An arginine on a strand of the target, a bacterial glyoxalase, met the starting minibinder in three ways: through a salt bridge, a hydrogen bond and nonpolar packing. Every structure and binding effect described here was computed, and none was measured.

Target sequence: MASDDDRIVGLDHVQIPIPAGGEDAVRTFYGGLVGLTEVPKPAPLVVLGGCWFAGKGVALHFGVEEDFRPSLRAHVALLVDDLEGLRAKLDAAGVVTIDDPMPIGVRRFYTTDPMGNRLELVDVRDGGFTVR

Starting binder: SEIERFVDEAKARLDRILKKAEEAGLDDSILEMFRRAVEKLKAFIDGKEKLLKDPKATEQQKKRAFYAIRQSEEILKDKFDAAVRENRRQQ

Structure prediction before any mutation:
């Protein structure tokens, strides 16, 4: 159903918390392993710490949080165009990958970032399974 | 040491999940997935143990390692619980 009442049109970015000093771990993991590209923060925001990353159709803002503690369940799910290639890269780097045993027709696996945030990685061919 | 005890306890929790999966009567393919996951998690924990024992590691780096281990265990437990629930529904 297309409608003039559809006021929300997309997701601009997701804020992901990190502890102070976590920026290099973000760069190694999300930049080096996951393959997102760091983008510059606007100059007035640089003093706040953290770092911003972008990929095709995705923007992640890693923000410093005082008294950081990761959520056990809240997470983002990223679409991956070569899921098995990414899995192999993470495996070779000693990053745990955990498959989903449920037979829902979606190729995906889970991991944790270096800060302990949950991350879900979904085959791009199976994207949009929430909306069918 | 305290670190070694933490690591041993984490591995023991993973072994208990696998034992419960075997006792729950899950399909062999699903059981094999959990066996591989437990093997991967133990290797991940061993890697984090090295960091935890590094005398140059900061308190924040140690906290991150503990959080990462906890998150990986929570992911595995969530997948195990889902598999057991689905198996019971099919019965």
């Amino acid at each position: 159903m297309a409608s003039d009442d559809d006021r929300i049109v997309g997701l601009d970015h997701v804020q992901i918390p990190i502890p102070a000093g976590g920026e290099d771990a973000v760069r190694t993991f999300y930049g080096g392993l996951v393959g997102l590209t760091e983008v510059p923060k606007p100059a007035p925001l640089v003093v706040l710490g953290g770092c911003w990353f972008a990929g095709k159709g995705v923007a992640l803002h890693f923000g410093v949080e005082e008294d950081f503690r990761p959520s056990l369940r809240a997470h983002v799910a990223l679409l991956v165009d070569d899921l098995e290639g990414l899995r192999a890269k993470l495996d070779a780097a000693g990053v745990v990958t955990i498959d989903d045993p449920m037979p829902i027709g979606v190729r995906r696996f889970y991991t944790t970032d270096p800060m302990g945030n949950r991350l879900e990685l979904v085959d791009v061919r199976d994207g949009g399974f929430t909306v069918r | 040491s305290e670190i070694e005890r933490f690591v041993d306890e984490a591995k023991a929790r993973l072994d208990r999940i696998l034992k419960k999966a075997e006792e729950a009567g899950l399909d062999d393919s699903i059981l094999e997935m959990f066996r591989r996951a437990v093997e991967k998690l133990k290797a991940f924990i061993d890697g984090k143990e090295k960091l935890l024992k590094d005398p140059k590691a900061t308190e924040q780096q140690k906290k991150r390692a503990f959080y990462a281990i906890r998150q990986s265990e929570e992911i595995l437990k969530d997948k195990f619980d889902a598999a057991v629930r689905e198996n019971r529904r099919q019965q």

That arginine, Arg118, touched Gln71, Ile75 and Asp78 on the binder's third helix, which supplied most of the interface. The binder's second helix lay along the target from Val96 to Pro101. Each variant made two swaps in the template, meaning the best design so far.

A68N with K79W was expected to leave the binder holding the target less tightly. On the third helix, Asn68 added hydrogen bonds to the target's Thr112 and Asp113 backbone, which alanine had only grazed. Trp79 packed against the target's Arg108 but lost lysine's hydrogen bond to Tyr110. Either swap could have been responsible.

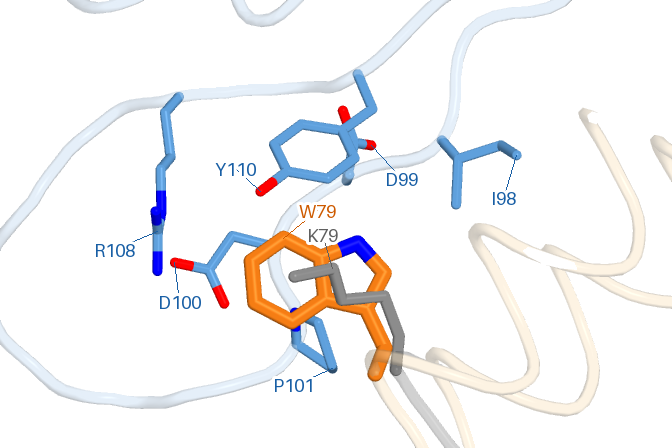
K79W near the target's Asp100, Arg108 and Tyr110, with the old side chain gray, the new one orange and target residues blue. Only one of the repeated predictions is pictured each time, with dashes for its possible hydrogen bonds; a bond that most other predictions lack is treated as absent in the text.

Relative to the template, E74Q with K79R was predicted to bind better. Gln74 rested on the target's Leu72, as glutamate had. Arg79 gave up the hydrogen bond to the target's Tyr110 but formed a salt bridge with Asp100, a plausible source of the gain despite the like charge of nearby Arg108. Both swaps entered the template.

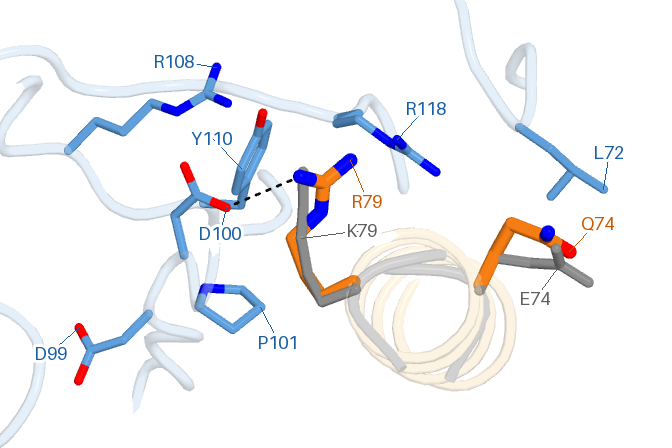
K79R and E74Q with the target's Leu72, Asp100 and Tyr110.

For A37D with E86D, modelled binding was about the same as the template's. Asp37 gave the second helix a new hydrogen bond to the backbone of the target's Asp99, but brought two negative charges together, perhaps cancelling the benefit. Asp86 kept glutamate's contact with the target's Met102. Neither swap was kept.

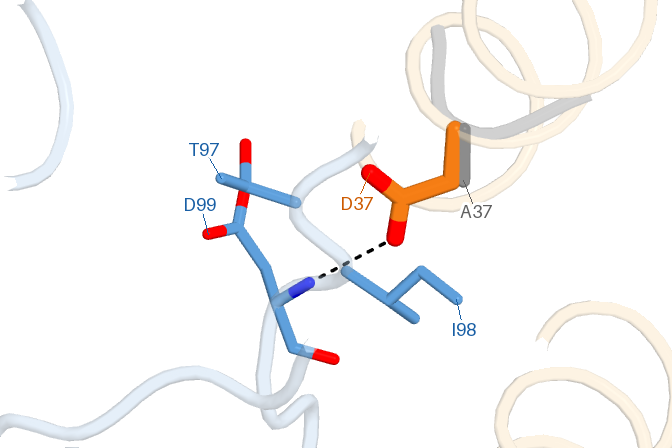
A37D beside the target's Thr97, Ile98 and Asp99.

Under A37D with Y67N, the predicted interaction was essentially unaffected, and the template stood. Asp37 behaved as before. Tyr67 had lain along the target's loop from Phe68 to Pro70 and hydrogen-bonded to its backbone, whereas Asn67 touched only Pro70, suggesting that the ring was dispensable.

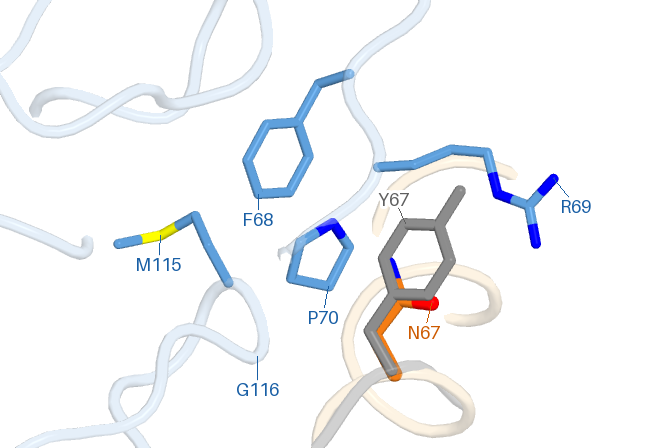
Y67N beside the target's Phe68, Arg69 and Pro70.

Q60E with Q71Y weakened predicted binding. Glu60 stayed against the target's Pro19. Gln71 had hydrogen-bonded to the target's Arg118 and the backbones of Ser71 and Gly116, while Tyr71 bonded to the Pro70 backbone instead. A glutamine amide donates and accepts hydrogen bonds in a geometry that tyrosine apparently could not copy.

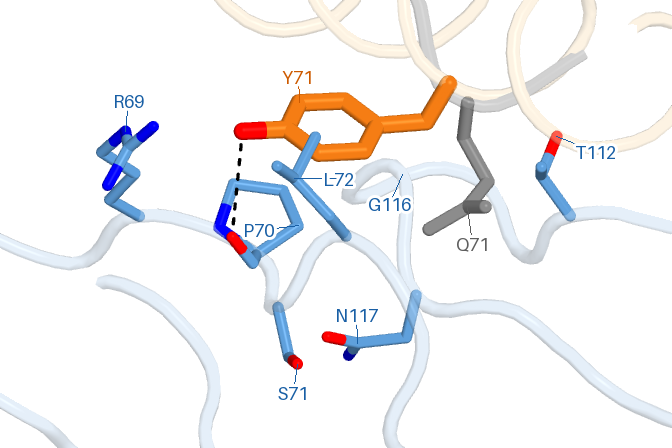
Q71Y among the target's Pro70, Ser71 and Gly116.

Compared with the template, M33A with Q71M was expected to bind far worse. Met71 still packed against the target's Leu72, Thr112 and Arg118 but made none of glutamine's hydrogen bonds. On the second helix, Ala33 kept only the target's Pro101, losing Asp99 and Asp100, which may have added to the cost.

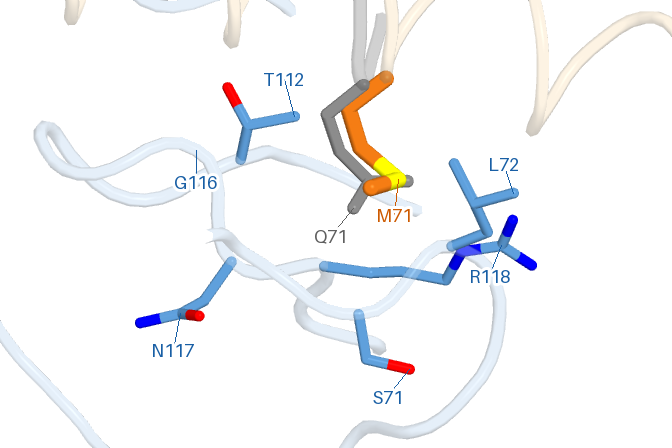
Q71M among the target's Ser71, Gly116 and Arg118.

For Y67E with Q71M, computed binding was far looser. Glu67 retained only the target's Pro70, and Met71 again lacked the amide's hydrogen bonds. Since losing Tyr67 had been tolerated earlier, Q71M was the likelier cause, though the new charge could also have mattered.

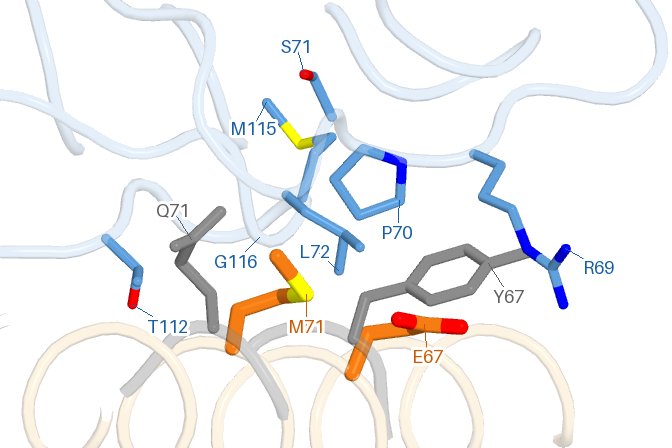
Q71M and Y67E with the target's Pro70, Ser71 and Gly116.

Under M33I with S72L, the predicted interaction was favoured. Ile33 stayed on the target's Asp99 and Pro101. Where serine had scarcely reached, the binder's Leu72 packed against the target's Val96 and Thr112, and the binder's Leu76 also met the target's Ile98. Better cover of this largely nonpolar patch may explain the gain. Both swaps joined the template.

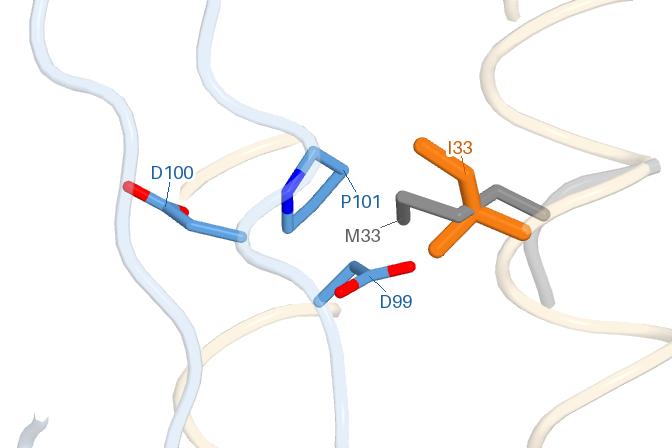
M33I beside the target's Asp99, Asp100 and Pro101.

E59P with Y67N left modelled binding about as tight, and neither was kept. Position 59 made no lasting target contact either way. Asn67 again lost the hydrogen bond to the backbone of the target's Phe68, although the binder's Lys63 now supplied one.

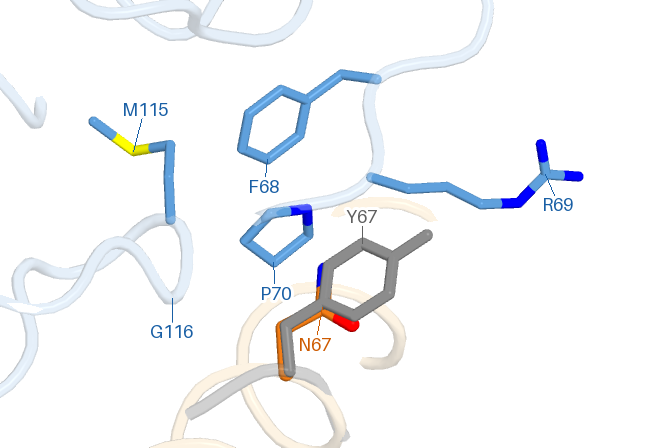
Y67N with the target's Phe68, Pro70 and Met115.

Against the template, I33M with L72H was predicted to bind worse. Met33 touched the same residues as isoleucine. His72 kept leucine's contacts with the target's Val96 and Thr112 and added a hydrogen bond to the threonine, which may not have repaid the cost of partly burying a polar ring.

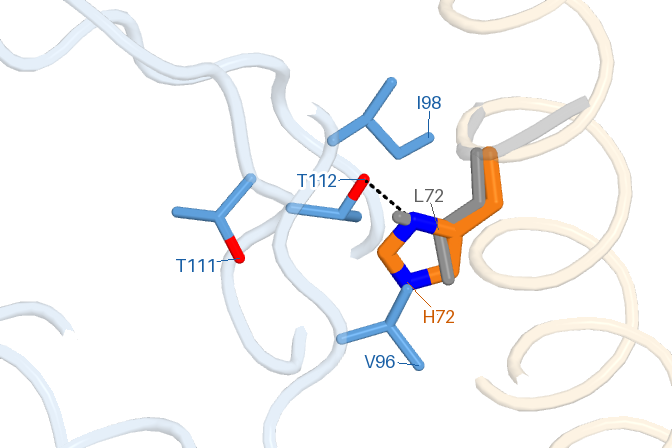
L72H beside the target's Val96, Ile98 and Thr112.

For Q71K with D78L, predicted binding was far weaker. The binder could not be placed reliably, so the new contacts were unknown. In the template, Asp78 had formed salt bridges with the target's Arg73 and Arg118. Removing that acid while adding a positive charge near Arg118 plausibly upset the electrostatic match.

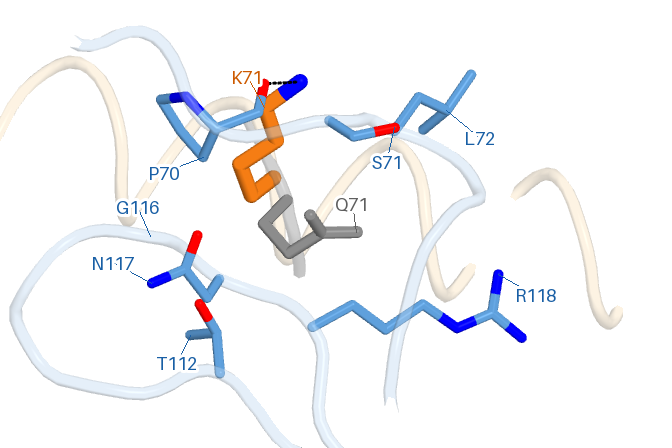
Q71K with the target's Ser71, Gly116 and Arg118.

Under I75T with D78N, the modelled interaction was disfavoured. The smaller, more polar Thr75 kept the target's Ile98 and Tyr110 but lost Thr111 and Arg118. Asn78 offered the target's Arg118 a hydrogen bond in place of aspartate's salt bridges. Both swaps thus seemed to loosen the hold on that arginine.

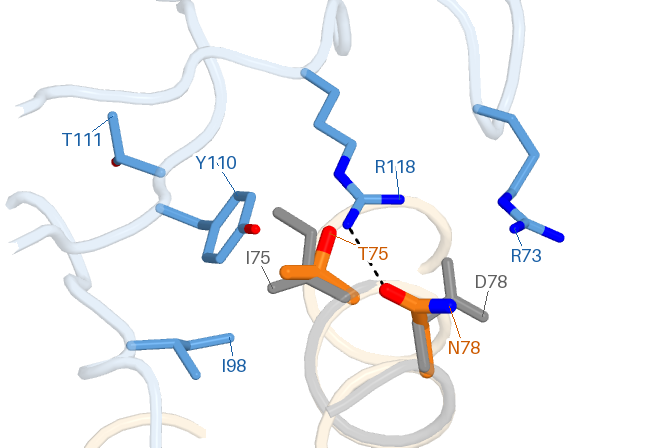
I75T and D78N with the target's Arg73, Tyr110 and Arg118.

I75V with A83S left computed affinity about unchanged, and the template stayed. Val75 lost the target's Thr111 but, unlike the similarly sized threonine, still reached Arg118 as well as Ile98 and Tyr110. A small, branched hydrocarbon appeared sufficient. Ser83, like alanine, hardly met the target.

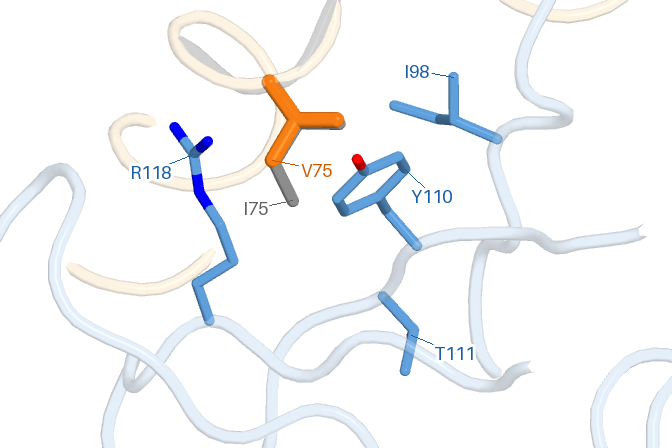
I75V among the target's Ile98, Tyr110 and Arg118.

Relative to the template, L72V with D78E was predicted to bind worse. Val72 still touched the target's Val96 and Thr112 and added Ile98, while Glu78 preserved the salt bridges. The contacts did not clearly explain the decline, although the binder's Leu76 lost the target's Ile98.

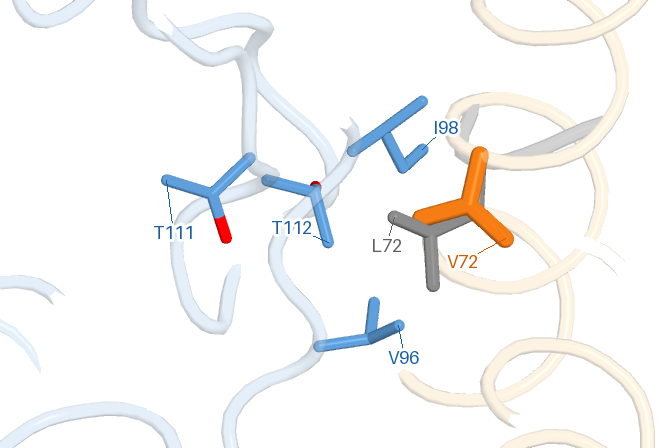
L72V beside the target's Val96, Ile98 and Thr112.

For R70Y with Q71E, modelled binding was far looser. Tyr70 stayed on the target's Leu72 and removed a positive charge near Arg69. Glu71 gained a salt bridge to the target's Arg118 but lost the backbone hydrogen bonds to Ser71 and Gly116. A carboxylate cannot donate hydrogen bonds, and charge pairing was apparently no substitute.

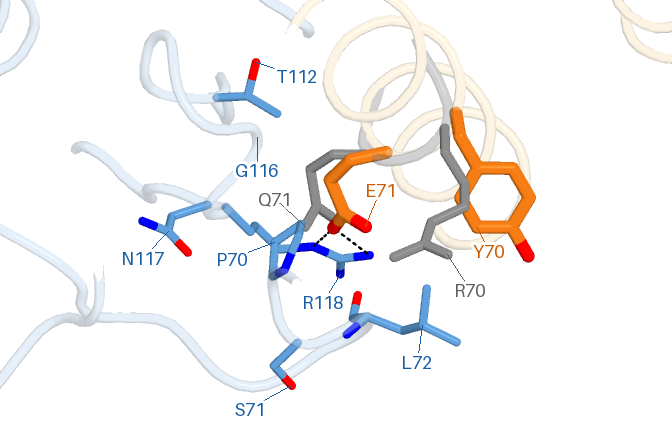
Q71E and R70Y with the target's Ser71, Leu72, Gly116 and Arg118.

Under A68L with I75F, the predicted interaction was strongly disfavoured. Leu68 pressed against the target's Gly116, Phe75 lost the target's Thr111, and the binder's Tyr67 left the target's Phe68. The bulkier side chains may have kept the third helix from seating as before.

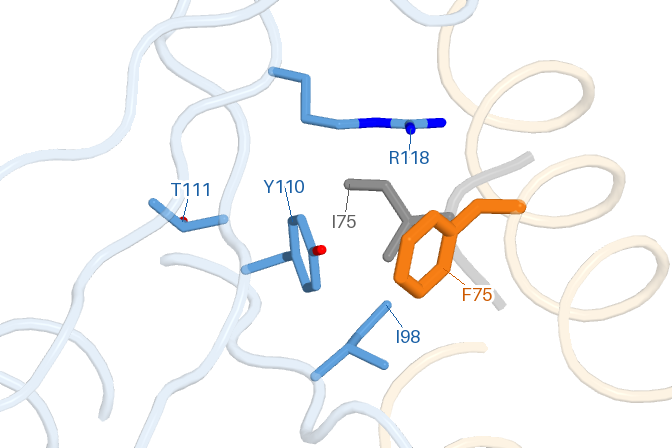
I75F among the target's Ile98, Tyr110 and Thr111.

R79W with A83Y was predicted to leave the binder holding far less tightly. Trp79 spread onto the target's Met102 and Arg108 but forfeited the salt bridge to Asp100. Tyr83 packed against the target's Met102, which alanine had only brushed. As with the earlier tryptophan variant, added packing seemed not to replace a polar contact.

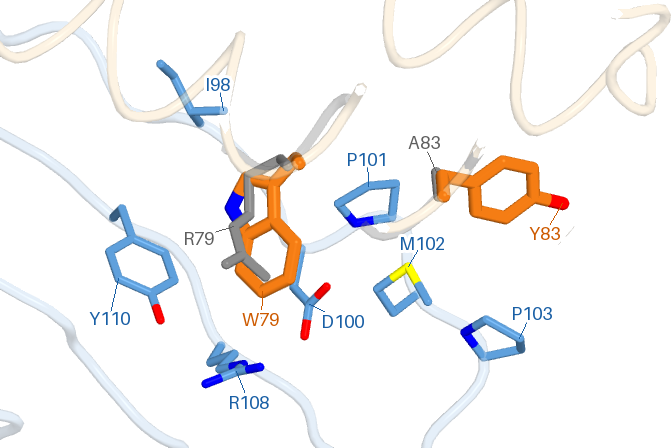
R79W and A83Y with the target's Asp100, Met102 and Arg108.

Compared with the template, F44Q with L76V was expected to bind far worse. On the second helix, Gln44 still touched the target's Val96, and on the third, Val76 still touched the target's Ile98. Those unchanged partners explained little, but both swaps removed nonpolar bulk that may have covered this patch or braced the helices.

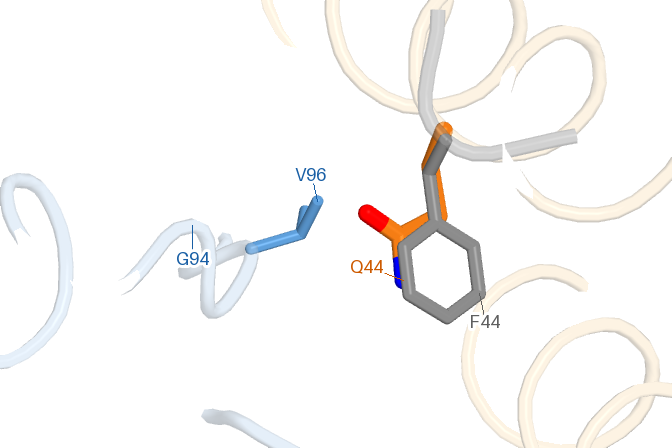
F44Q beside the target's Gly94 and Val96.

For I33L with I75M, computed binding was looser. Leu33 kept isoleucine's partners, and Met75 even added the target's Thr112. However, the binder's Phe34, Leu76 and Arg79 each lost packing against the target, hinting that the new shapes disturbed their neighbours.

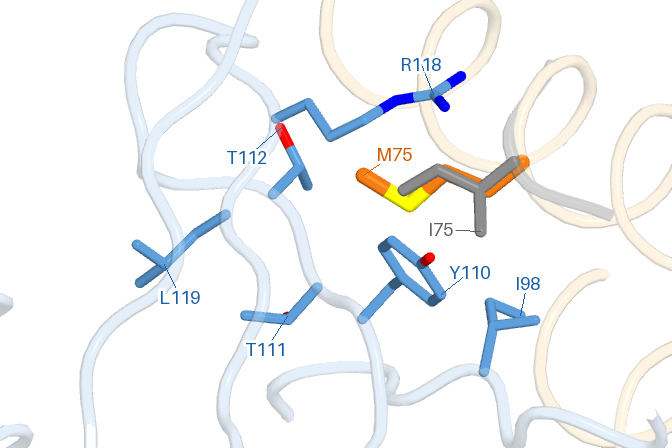
I75M among the target's Ile98, Tyr110, Thr112 and Arg118.

The best design overall carried M33I, S72L, E74Q and K79R. It was predicted to bind far better than the starting binder, with a confidently modelled interface.

Final binder: SEIERFVDEAKARLDRILKKAEEAGLDDSILEIFRRAVEKLKAFIDGKEKLLKDPKATEQQKKRAFYAIRQLEQILKDRFDAAVRENRRQQ

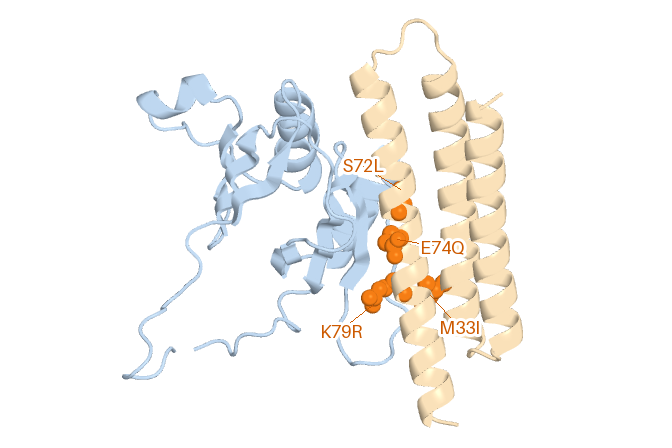
The final complex, with the target pale blue, the binder pale orange and side chains that differ from the start as orange spheres.

Because swaps came in pairs, the preferences of single positions remained inferences. Most consistently, the predictions favoured glutamine at binder position 71, hydrogen-bonded to the target's Arg118 and the backbones of Ser71 and Gly116. They also favoured the binder's Asp78 against the target's Arg73 and Arg118, and the binder's Arg79 against the target's Asp100. Over the target's Val96, Ile98 and Tyr110, they preferred nonpolar binder residues: Phe44, Leu72, Leu76, and isoleucine or valine at 75. Binder positions 37, 59, 67 and 86 appeared more forgiving. The changes to avoid, by these predictions, were replacing Gln71, putting tryptophan at 79, enlarging 68 or 75, and making the nonpolar cluster polar, even when doing so added a contact.